# A nanobody against ribonuclease VapC24

The nanobody covers a largely helical surface of ribonuclease VapC24 from *Mycobacterium tuberculosis*. Aliphatic and aromatic side chains form a hydrophobic patch there, bordered by charged and polar residues on the helices and neighbouring loops.

Target sequence: MLSIDTNILLYAQNRDCPEHDAAAAFLVECAGRADVAVCELVLMELYQLLRNPTVVTRPLEGPEAAEVCQTFRRNRRWALLENAPVMNEVWVLAATPRIARRRLFDARLALTLRHHGVDEFATRNINGFTDFGFSRVWDPITSDG

Starting nanobody sequence: QVQLVESGGGMVQPGGSLRLSCAASGFNVALYGMSWVRRAPGKGPEWVSVINFLFGDTSYADSVEGRFTISRDNAKNTLYLQMNSLKPEDTALYYCARHYGLVKKGPLDYWGQGTQVTVSS

In silico complex, binder last:
Amino acid sequence: MLSIDTNILLYAQNRDCPEHDAAAAFLVECAGRADVAVCELVLMELYQLLRNPTVVTRPLEGPEAAEVCQTFRRNRRWALLENAPVMNEVWVLAATPRIARRRLFDARLALTLRHHGVDEFATRNINGFTDFGFSRVWDPITSDG
Amino acid sequence: QVQLVESGGGMVQPGGSLRLSCAASGFNVALYGMSWVRRAPGKGPEWVSVINFLFGDTSYADSVEGRFTISRDNAKNTLYLQMNSLKPEDTALYYCARHYGLVKKGPLDYWGQGTQVTVSS
Repeated sequence: MLSIDTNILLYAQNRDCPEHDAAAAFLVECAGRADVAVCELVLMELYQLLRNPTVVTRPLEGPEAAEVCQTFRRNRRWALLENAPVMNEVWVLAATPRIARRRLFDARLALTLRHHGVDEFATRNINGFTDFGFSRVWDPITSDG
Repeated sequence: QVQLVESGGGMVQPGGSLRLSCAASGFNVALYGMSWVRRAPGKGPEWVSVINFLFGDTSYADSVEGRFTISRDNAKNTLYLQMNSLKPEDTALYYCARHYGLVKKGPLDYWGQGTQVTVSS
């Protein structure tokens, strides 16, 4: 089962970035598959980023950002993944000396996806996800780049 | 450069049918939400229908649901509106328009010049 990170979804929505066409084409290819999952953690982050003027040139209002997220939630082809009981493992990792602050967010997402049986993960941040037992972690955008 | 060119409009009697086409260039129609919008004489724009980019899910205004069908042909980079059971109140200039990303009824960033549909008794 394949899942998709927030950064890919963000670029697919953001026409003003150079990554847009590649990200959107990747999502169109995935839309025909029945073995794709999207996590609510990813959609919550996407909502925040779409509204953030330091991230996107044309930030969305709340109703518009919500509609983007609901597009991914309403479809019948992709699985929608909730949270998972992984926080004990996350807090063990949190005690690692000199751990980057954002590492906990990545770990929670990765462990949640693994709990739900996701084994392939598309992301711009390959290095953030290689240690969580995915069979494949890759960047679908740079392969053409 | 983004361009949308509508065609297929004309005069038709009530109860008749027309099929509108919108040839897109400068972008891939499959990568964007696409809408039909109409302007009746003396009125502002009225949204008619949308097809979303990712899953191809569609929505219609209540006034046309059951009579109109939006579709796209990705190989021809073309959007369509099949209009059946036409009524005089469907008389309008019909535009093809592209959404900014996936947002249904959200911002439209490019419009065609429109094609006239006239339904007269």

All structures and binding changes described here come from computation, and none has been observed experimentally. Residues are numbered sequentially along each chain, without an antibody numbering scheme. Each design is made from, and compared with, the best so far, called the parent sequence.

## Design 1: Val29Ile

Val29, in the binder's CDR1, makes no lasting contact with the target. With isoleucine in its place, predicted affinity falls. No reliable bound arrangement emerges, so contacts cannot explain the result. The parent sequence keeps valine.

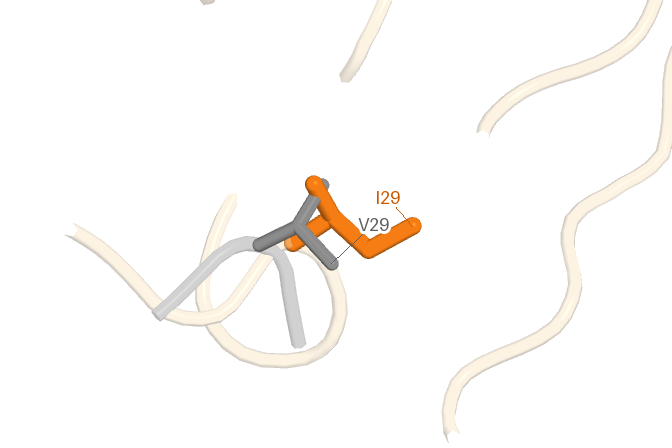
Binder replacement Val29Ile has the old side chain in gray and the new in orange; target residues, blue in the close-ups, are too distant to appear here. These views use one predicted model apiece and draw its polar contacts as dashes; the text counts only contacts that most of the models share.

## Design 2: Phe55Asn

Phe55 in CDR2 rests against target Ala31, Asn75 and Trp78. Replacing it with asparagine has a strongly negative predicted effect, and phenylalanine stays. The model cannot place this variant with confidence. A small polar amide is probably a poor substitute for a broad ring beside the target's tryptophan.

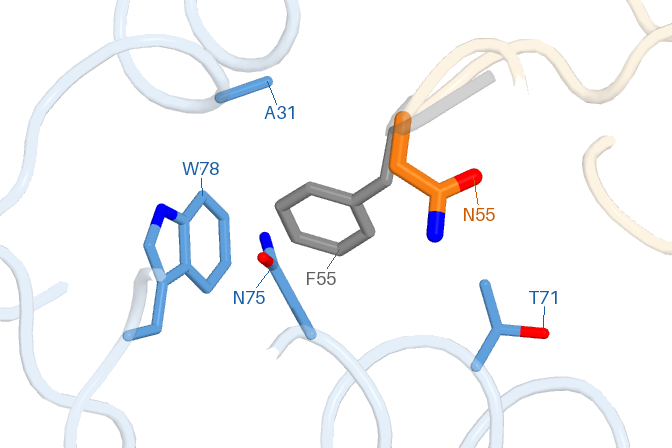
Binder replacement Phe55Asn appears with target Ala31, Thr71, Asn75 and Trp78.

## Design 3: Leu31His

Leu31 in CDR1 lies against Ala24 and Ala25 on a target helix. The histidine variant is predicted to bind better and becomes the parent sequence.

Histidine keeps these contacts, touches and hydrogen-bonds to target Asp21, and forms a backbone hydrogen bond with target His20. Elsewhere, binder Leu102 gains contact with target Gln13, and binder Val103 with target Glu67. A polar ring plausibly suits this boundary between alanines and an acid, although the shifts in CDR3 may also contribute.

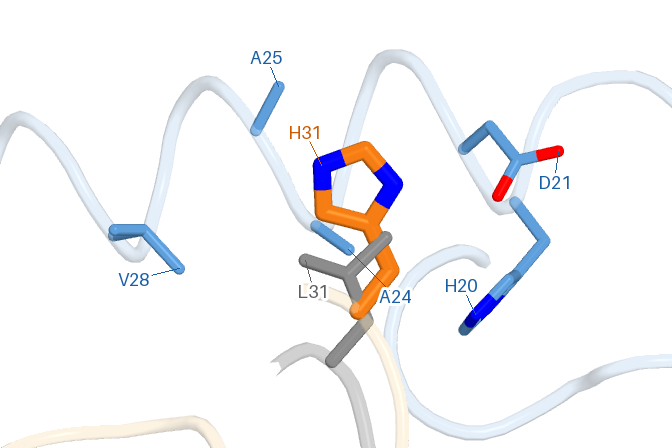
Binder replacement Leu31His appears with target His20, Asp21, Ala24, Ala25 and Val28.

## Design 4: His31Val

Valine now replaces binder His31, which bonds to target His20 and Asp21 and covers the nearby alanines. By the model, this design is less likely to bind, so histidine remains. Its position on the target is uncertain. Valine's short, nonpolar side chain may offer too little reach and cannot hydrogen-bond to the acid.

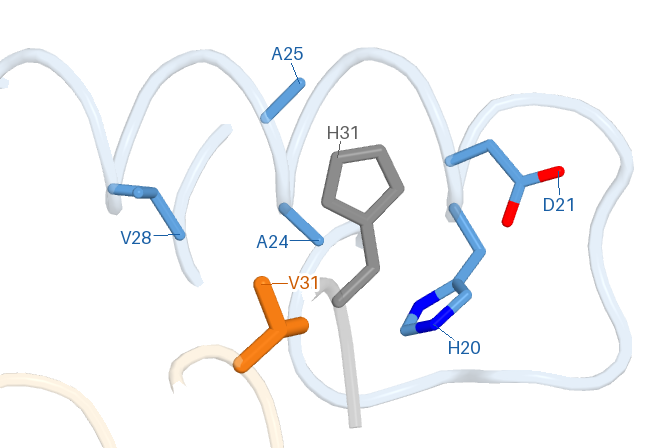
Binder replacement His31Val is shown beside target His20, Asp21, Ala24, Ala25 and Val28.

## Design 5: Leu54Phe

In the parent sequence, Leu54 of CDR2 touches target Leu27, Val28 and Phe72. The modelled interface improves slightly with phenylalanine, which is carried forward. The ring retains those neighbours and extends to target Thr71 and Trp78, so wider coverage of the hydrophobic patch may account for the small gain.

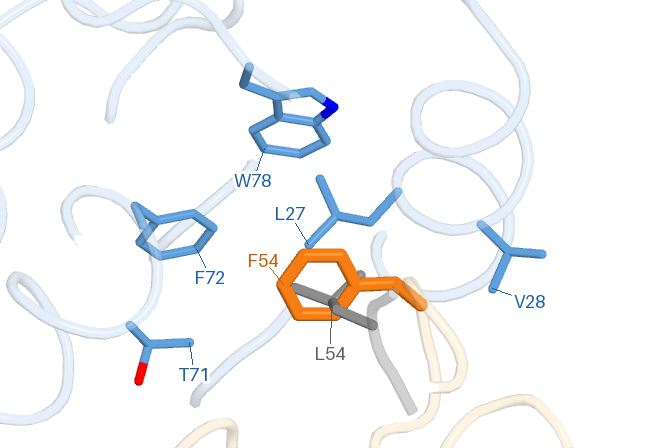
Binder replacement Leu54Phe is shown among target Leu27, Val28, Thr71, Phe72 and Trp78.

## Design 6: Phe54Ile

Isoleucine replaces the binder ring that spans target Leu27, Val28, Thr71, Phe72 and Trp78. Predicted affinity rises, and Ile54 enters the parent sequence.

The new side chain touches only target Leu27 and Phe72, so the extent of contact does not explain the gain. Because isoleucine also comes out ahead of its isomer leucine, shape may matter more here than size.

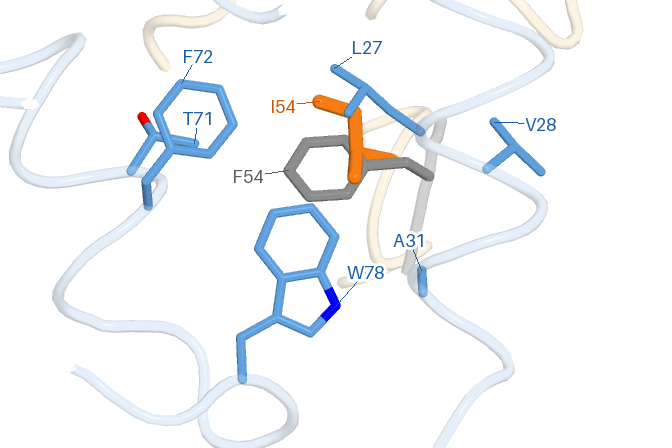
Binder replacement Phe54Ile appears with target Leu27, Val28, Ala31, Thr71, Phe72 and Trp78.

## Design 7: Val29Ile and Val103Leu

Two binder valines change together: Val29, which has no persistent target contact, and Val103 in CDR3, which touches target Glu67 and Val68. The predicted effect is positive, and both replacements are retained.

Ile29 still has no stable partner on the target, while Leu103 keeps the old contacts and also reaches target Glu64. Longer reach along this helix is a plausible explanation, given that Val29Ile alone is unfavourable in the starting sequence. Val103Leu is not tested alone, however, so the gain belongs to the pair.

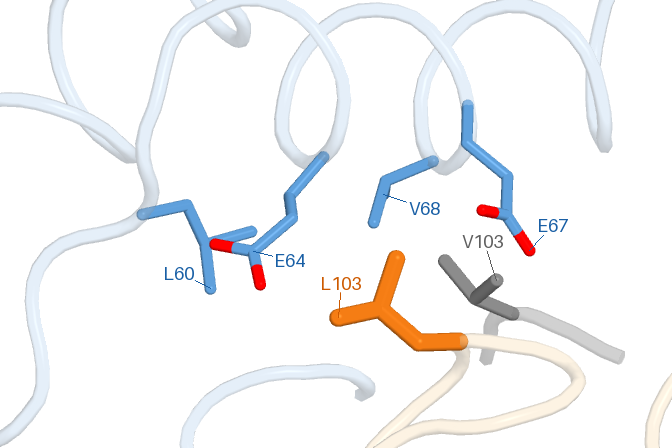
Binder replacement Val103Leu appears with target Leu60, Glu64, Glu67 and Val68.

## Design 8: Leu103Tyr

Binder Leu103 lies along target Glu64, Glu67 and Val68. With tyrosine, the design is predicted to bind worse and is set aside. Tyrosine keeps these neighbours and adds a hydrogen bond to target Glu64, but binder Phe55 loses contact with target Thr71 and Phe72. Accommodating the larger ring may cost more than the new bond returns.

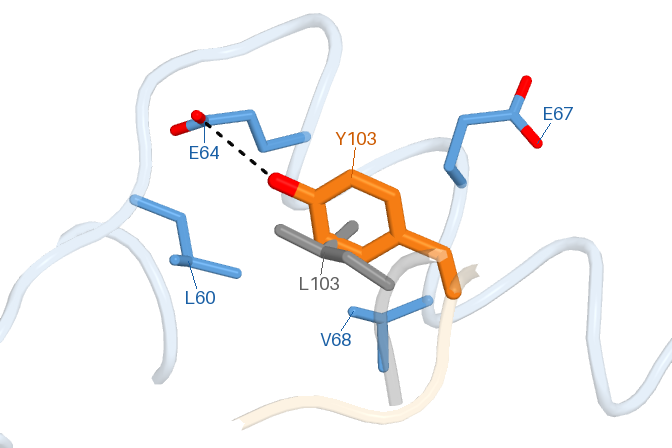
Binder replacement Leu103Tyr is shown beside target Leu60, Glu64, Glu67 and Val68.

## Design 9: Tyr32Asn

Tyr32 in CDR1 leans on target Arg15 and His20. Asparagine leaves predicted affinity essentially unchanged, and the parent sequence stands. The shorter residue only grazes those partners, while binder Arg98 and Tyr100 gain interactions with target Arg15. Either the ring contributes little or these adjustments offset its loss.

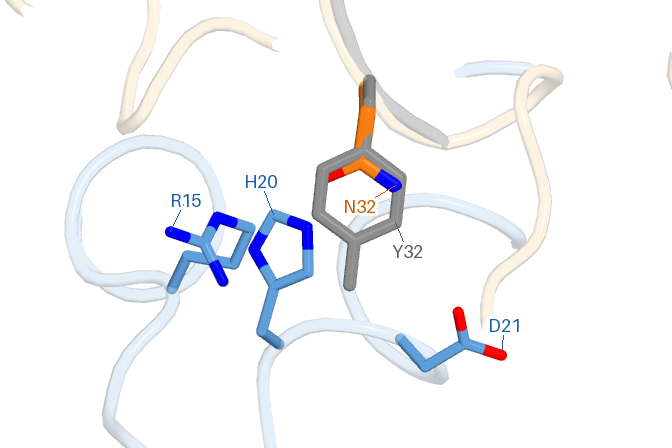
Binder replacement Tyr32Asn appears with target Arg15, His20 and Asp21.

## Design 10: Asp109Trp

Asp109 in CDR3 forms a salt bridge with target Arg15. The modelled interface deteriorates sharply with tryptophan, so aspartate is kept. The indole finds no consistent target contact, and binder Tyr100 loses its hydrogen bond to target Asn14. Losing the charge pair is the likely cause, though added bulk may also disturb the loop.

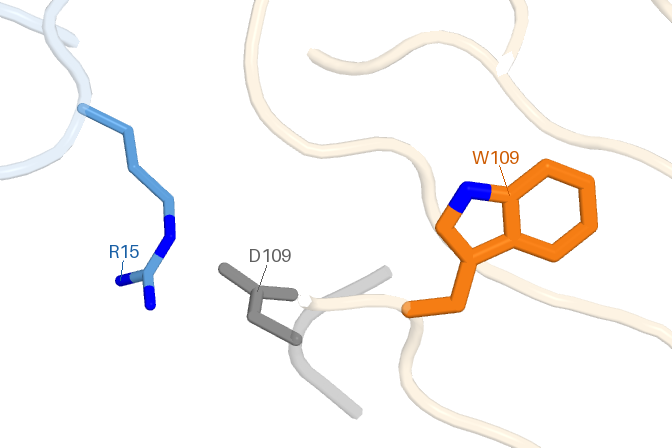
Binder replacement Asp109Trp is shown with target Arg15.

## Design 11: Arg98Leu

Arg98 in CDR3 places its positive charge close to that of target Arg15. Predicted affinity falls when leucine replaces it, and arginine stays.

Leucine removes the like-charge pairing but scarcely reaches target Arg15. Meanwhile, target Asp21 exchanges binder His31 for binder Tyr32 as its partner. Arginine may help position the binder's loops, a role that could outweigh any repulsion.

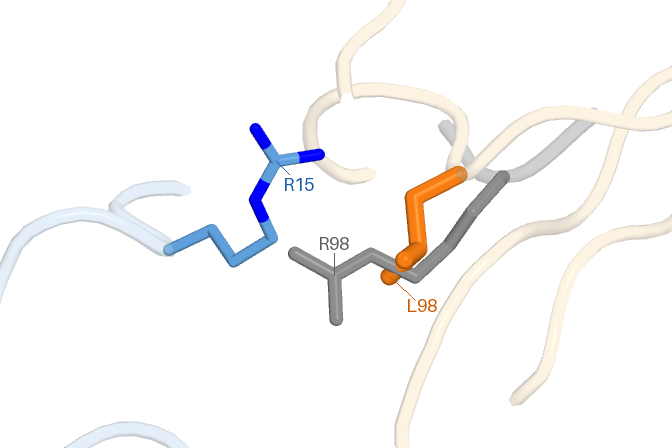
Binder replacement Arg98Leu appears beside target Arg15.

## Design 12: Phe53Val and Phe55Tyr

Both replacements lie in CDR2. Phe53 touches target Ala24, while Phe55 contacts target Ala31, Thr71, Phe72, Asn75 and Trp78 and makes a backbone hydrogen bond with target Arg77. The design is far less likely to bind, by the model, and neither replacement is kept.

Val53 only brushes target Val28. Tyr55 loses the interactions with target Phe72 and Arg77, and binder His31 separates from target Asp21. The smaller side chain, the added hydroxyl or both could be responsible.

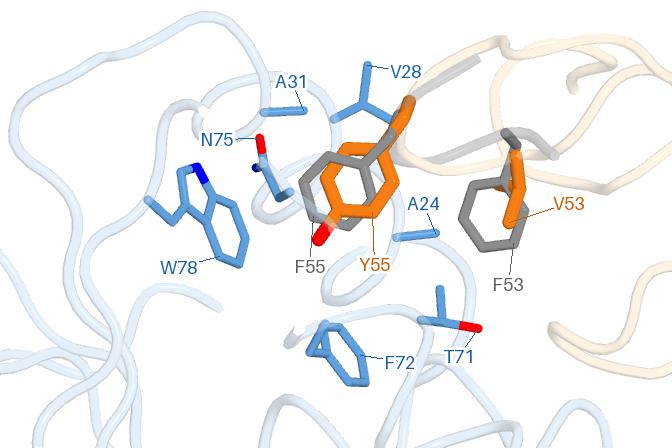
Binder replacements Phe53Val and Phe55Tyr appear with target Ala24, Val28, Ala31, Thr71, Phe72, Asn75 and Trp78.

## Design 13: Leu103Phe

Phenylalanine takes the place of binder Leu103 against target Glu64, Glu67 and Val68. The predicted effect is strongly negative, and leucine remains.

The ring instead touches target Glu67 and Thr71, and neighbouring binder Leu102 loses its contacts with target Ala12 and Phe72 and its backbone bond to target Gln13. Both aromatic residues tried here seem to disturb packing elsewhere. Tyrosine's hydrogen bond may explain its milder penalty.

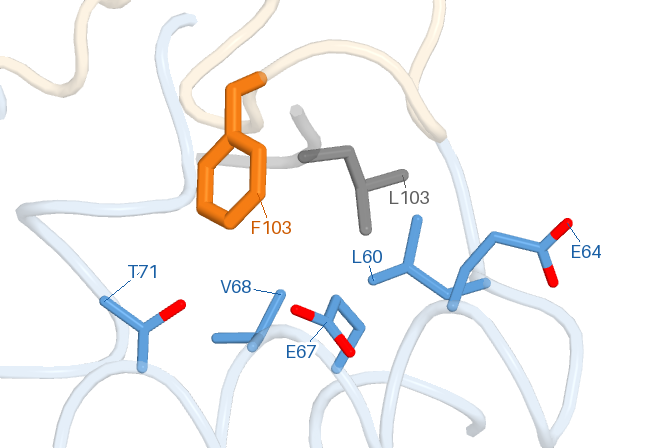
Binder replacement Leu103Phe is shown with target Leu60, Glu64, Glu67, Val68 and Thr71.

## Design 14: His31Leu

Binder His31, bonded to target His20 and Asp21, reverts to the starting leucine. The design is predicted to bind about equally well, and the parent sequence keeps histidine.

Leucine touches target Asp21, Ala24 and Ala25 without hydrogen bonds, but binder Tyr32 now bonds to that aspartate. This compensation may explain why histidine's earlier advantage is absent in this background.

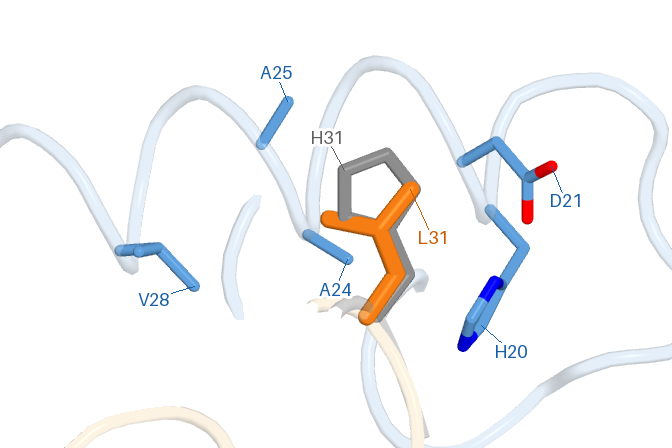
Binder replacement His31Leu appears with target His20, Asp21, Ala24, Ala25 and Val28.

## Design 15: Leu102Ala

Leu102 in CDR3 nestles among target Ala12, Gln13, Val68 and Phe72, with a backbone hydrogen bond to the glutamine. Predicted affinity falls steeply with alanine, so leucine is retained. Only the backbone bond survives at this position, and binder Phe55 and Leu103 also lose contacts. The leucine side chain probably anchors the loop by filling space between target helices.

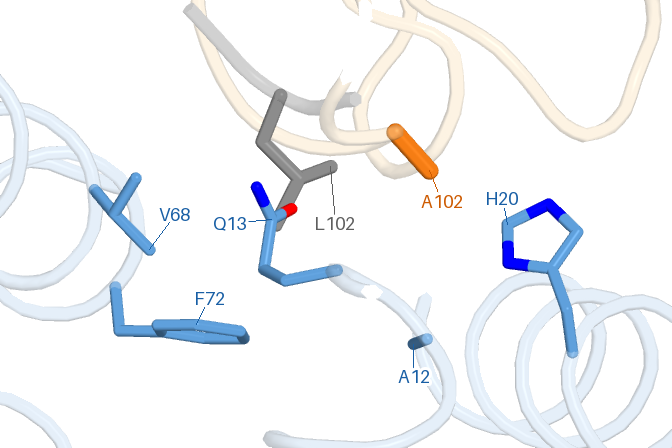
Binder replacement Leu102Ala is shown among target Ala12, Gln13, His20, Val68 and Phe72.

## Design 16: Tyr100Gln and Lys105Arg

In CDR3, Tyr100 hydrogen-bonds to target Asn14 and Asp16 and lies against target Arg15, Asp16 and Arg58, whereas Lys105 has no lasting target contact. With both replaced, the modelled interface deteriorates, and the pair is discarded.

Gln100 retains only contact with target Arg15, and Arg105 remains unengaged. Losing tyrosine's ring and hydroxyl is the likelier cause, but this design cannot separate the two replacements.

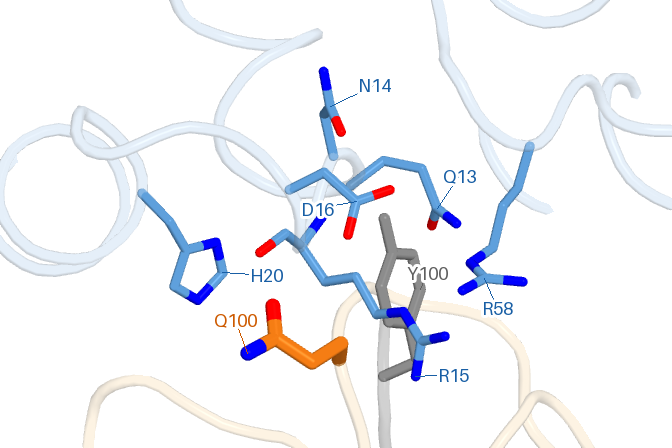
Binder replacement Tyr100Gln appears with target Gln13, Asn14, Arg15, Asp16, His20 and Arg58.

## Design 17: Lys104Pro

Lys104 in CDR3 makes a backbone hydrogen bond with target Glu67. The proline variant is predicted to bind slightly worse and is not adopted. Proline makes only glancing contact with the glutamate. It has no backbone amide hydrogen to donate, which may explain the lost bond and the small penalty.

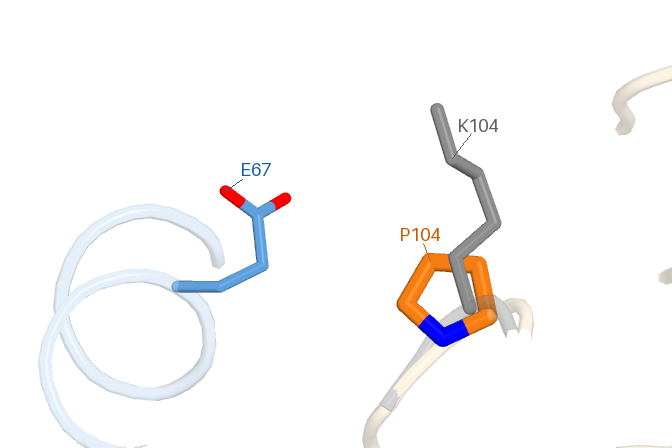
Binder replacement Lys104Pro is shown beside target Glu67.

## The resulting nanobody

Design 7 is the best overall, carrying Val29Ile, Leu31His, Leu54Ile and Val103Leu. It is predicted to bind far better than the starting nanobody, and its interface is modelled with confidence.

Final sequence: QVQLVESGGGMVQPGGSLRLSCAASGFNIAHYGMSWVRRAPGKGPEWVSVINFIFGDTSYADSVEGRFTISRDNAKNTLYLQMNSLKPEDTALYYCARHYGLLKKGPLDYWGQGTQVTVSS

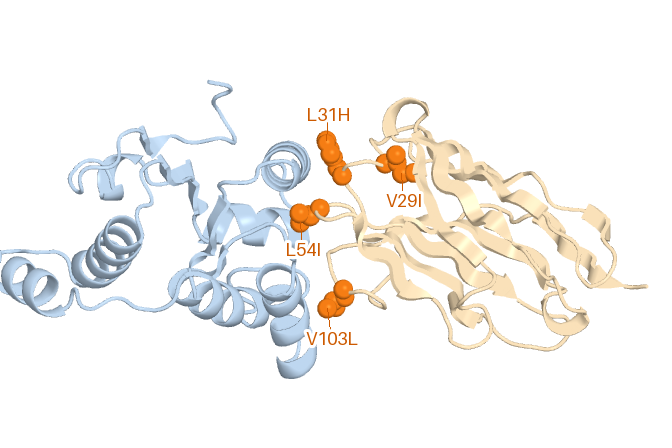
The whole final complex shows the target in pale blue and the binder in pale orange, with side chains that differ from the start as orange spheres.

## What VapC24 wants from a binder

The predictions favour well-fitted hydrophobic side chains around target Phe72: isoleucine at binder position 54, phenylalanine at 55 and leucine at 102. Binder Phe53 is best retained too, though it is changed only alongside position 55. At binder position 103, leucine is preferred to either aromatic residue tried, and its gain over valine is seen only together with Ile29.

At the polar border, the model favours binder Asp109 opposite target Arg15, Arg98 despite its like charge, and probably Tyr100 against target Asn14 and Asp16. Binder His31 suits target Asp21, although leucine serves about as well in the final background, where binder Tyr32 can supply the hydrogen bond. With His31 present, position 32 tolerates asparagine.

In the binder, the predictions argue most strongly against asparagine at 55, alanine at 102, phenylalanine at 103, tryptophan at 109 and the Val53–Tyr55 pair. Valine at 31 is also unfavourable, and proline at 104 slightly so. An added contact or hydrogen bond does not by itself raise predicted affinity, and is best judged alongside what happens to the neighbouring packing.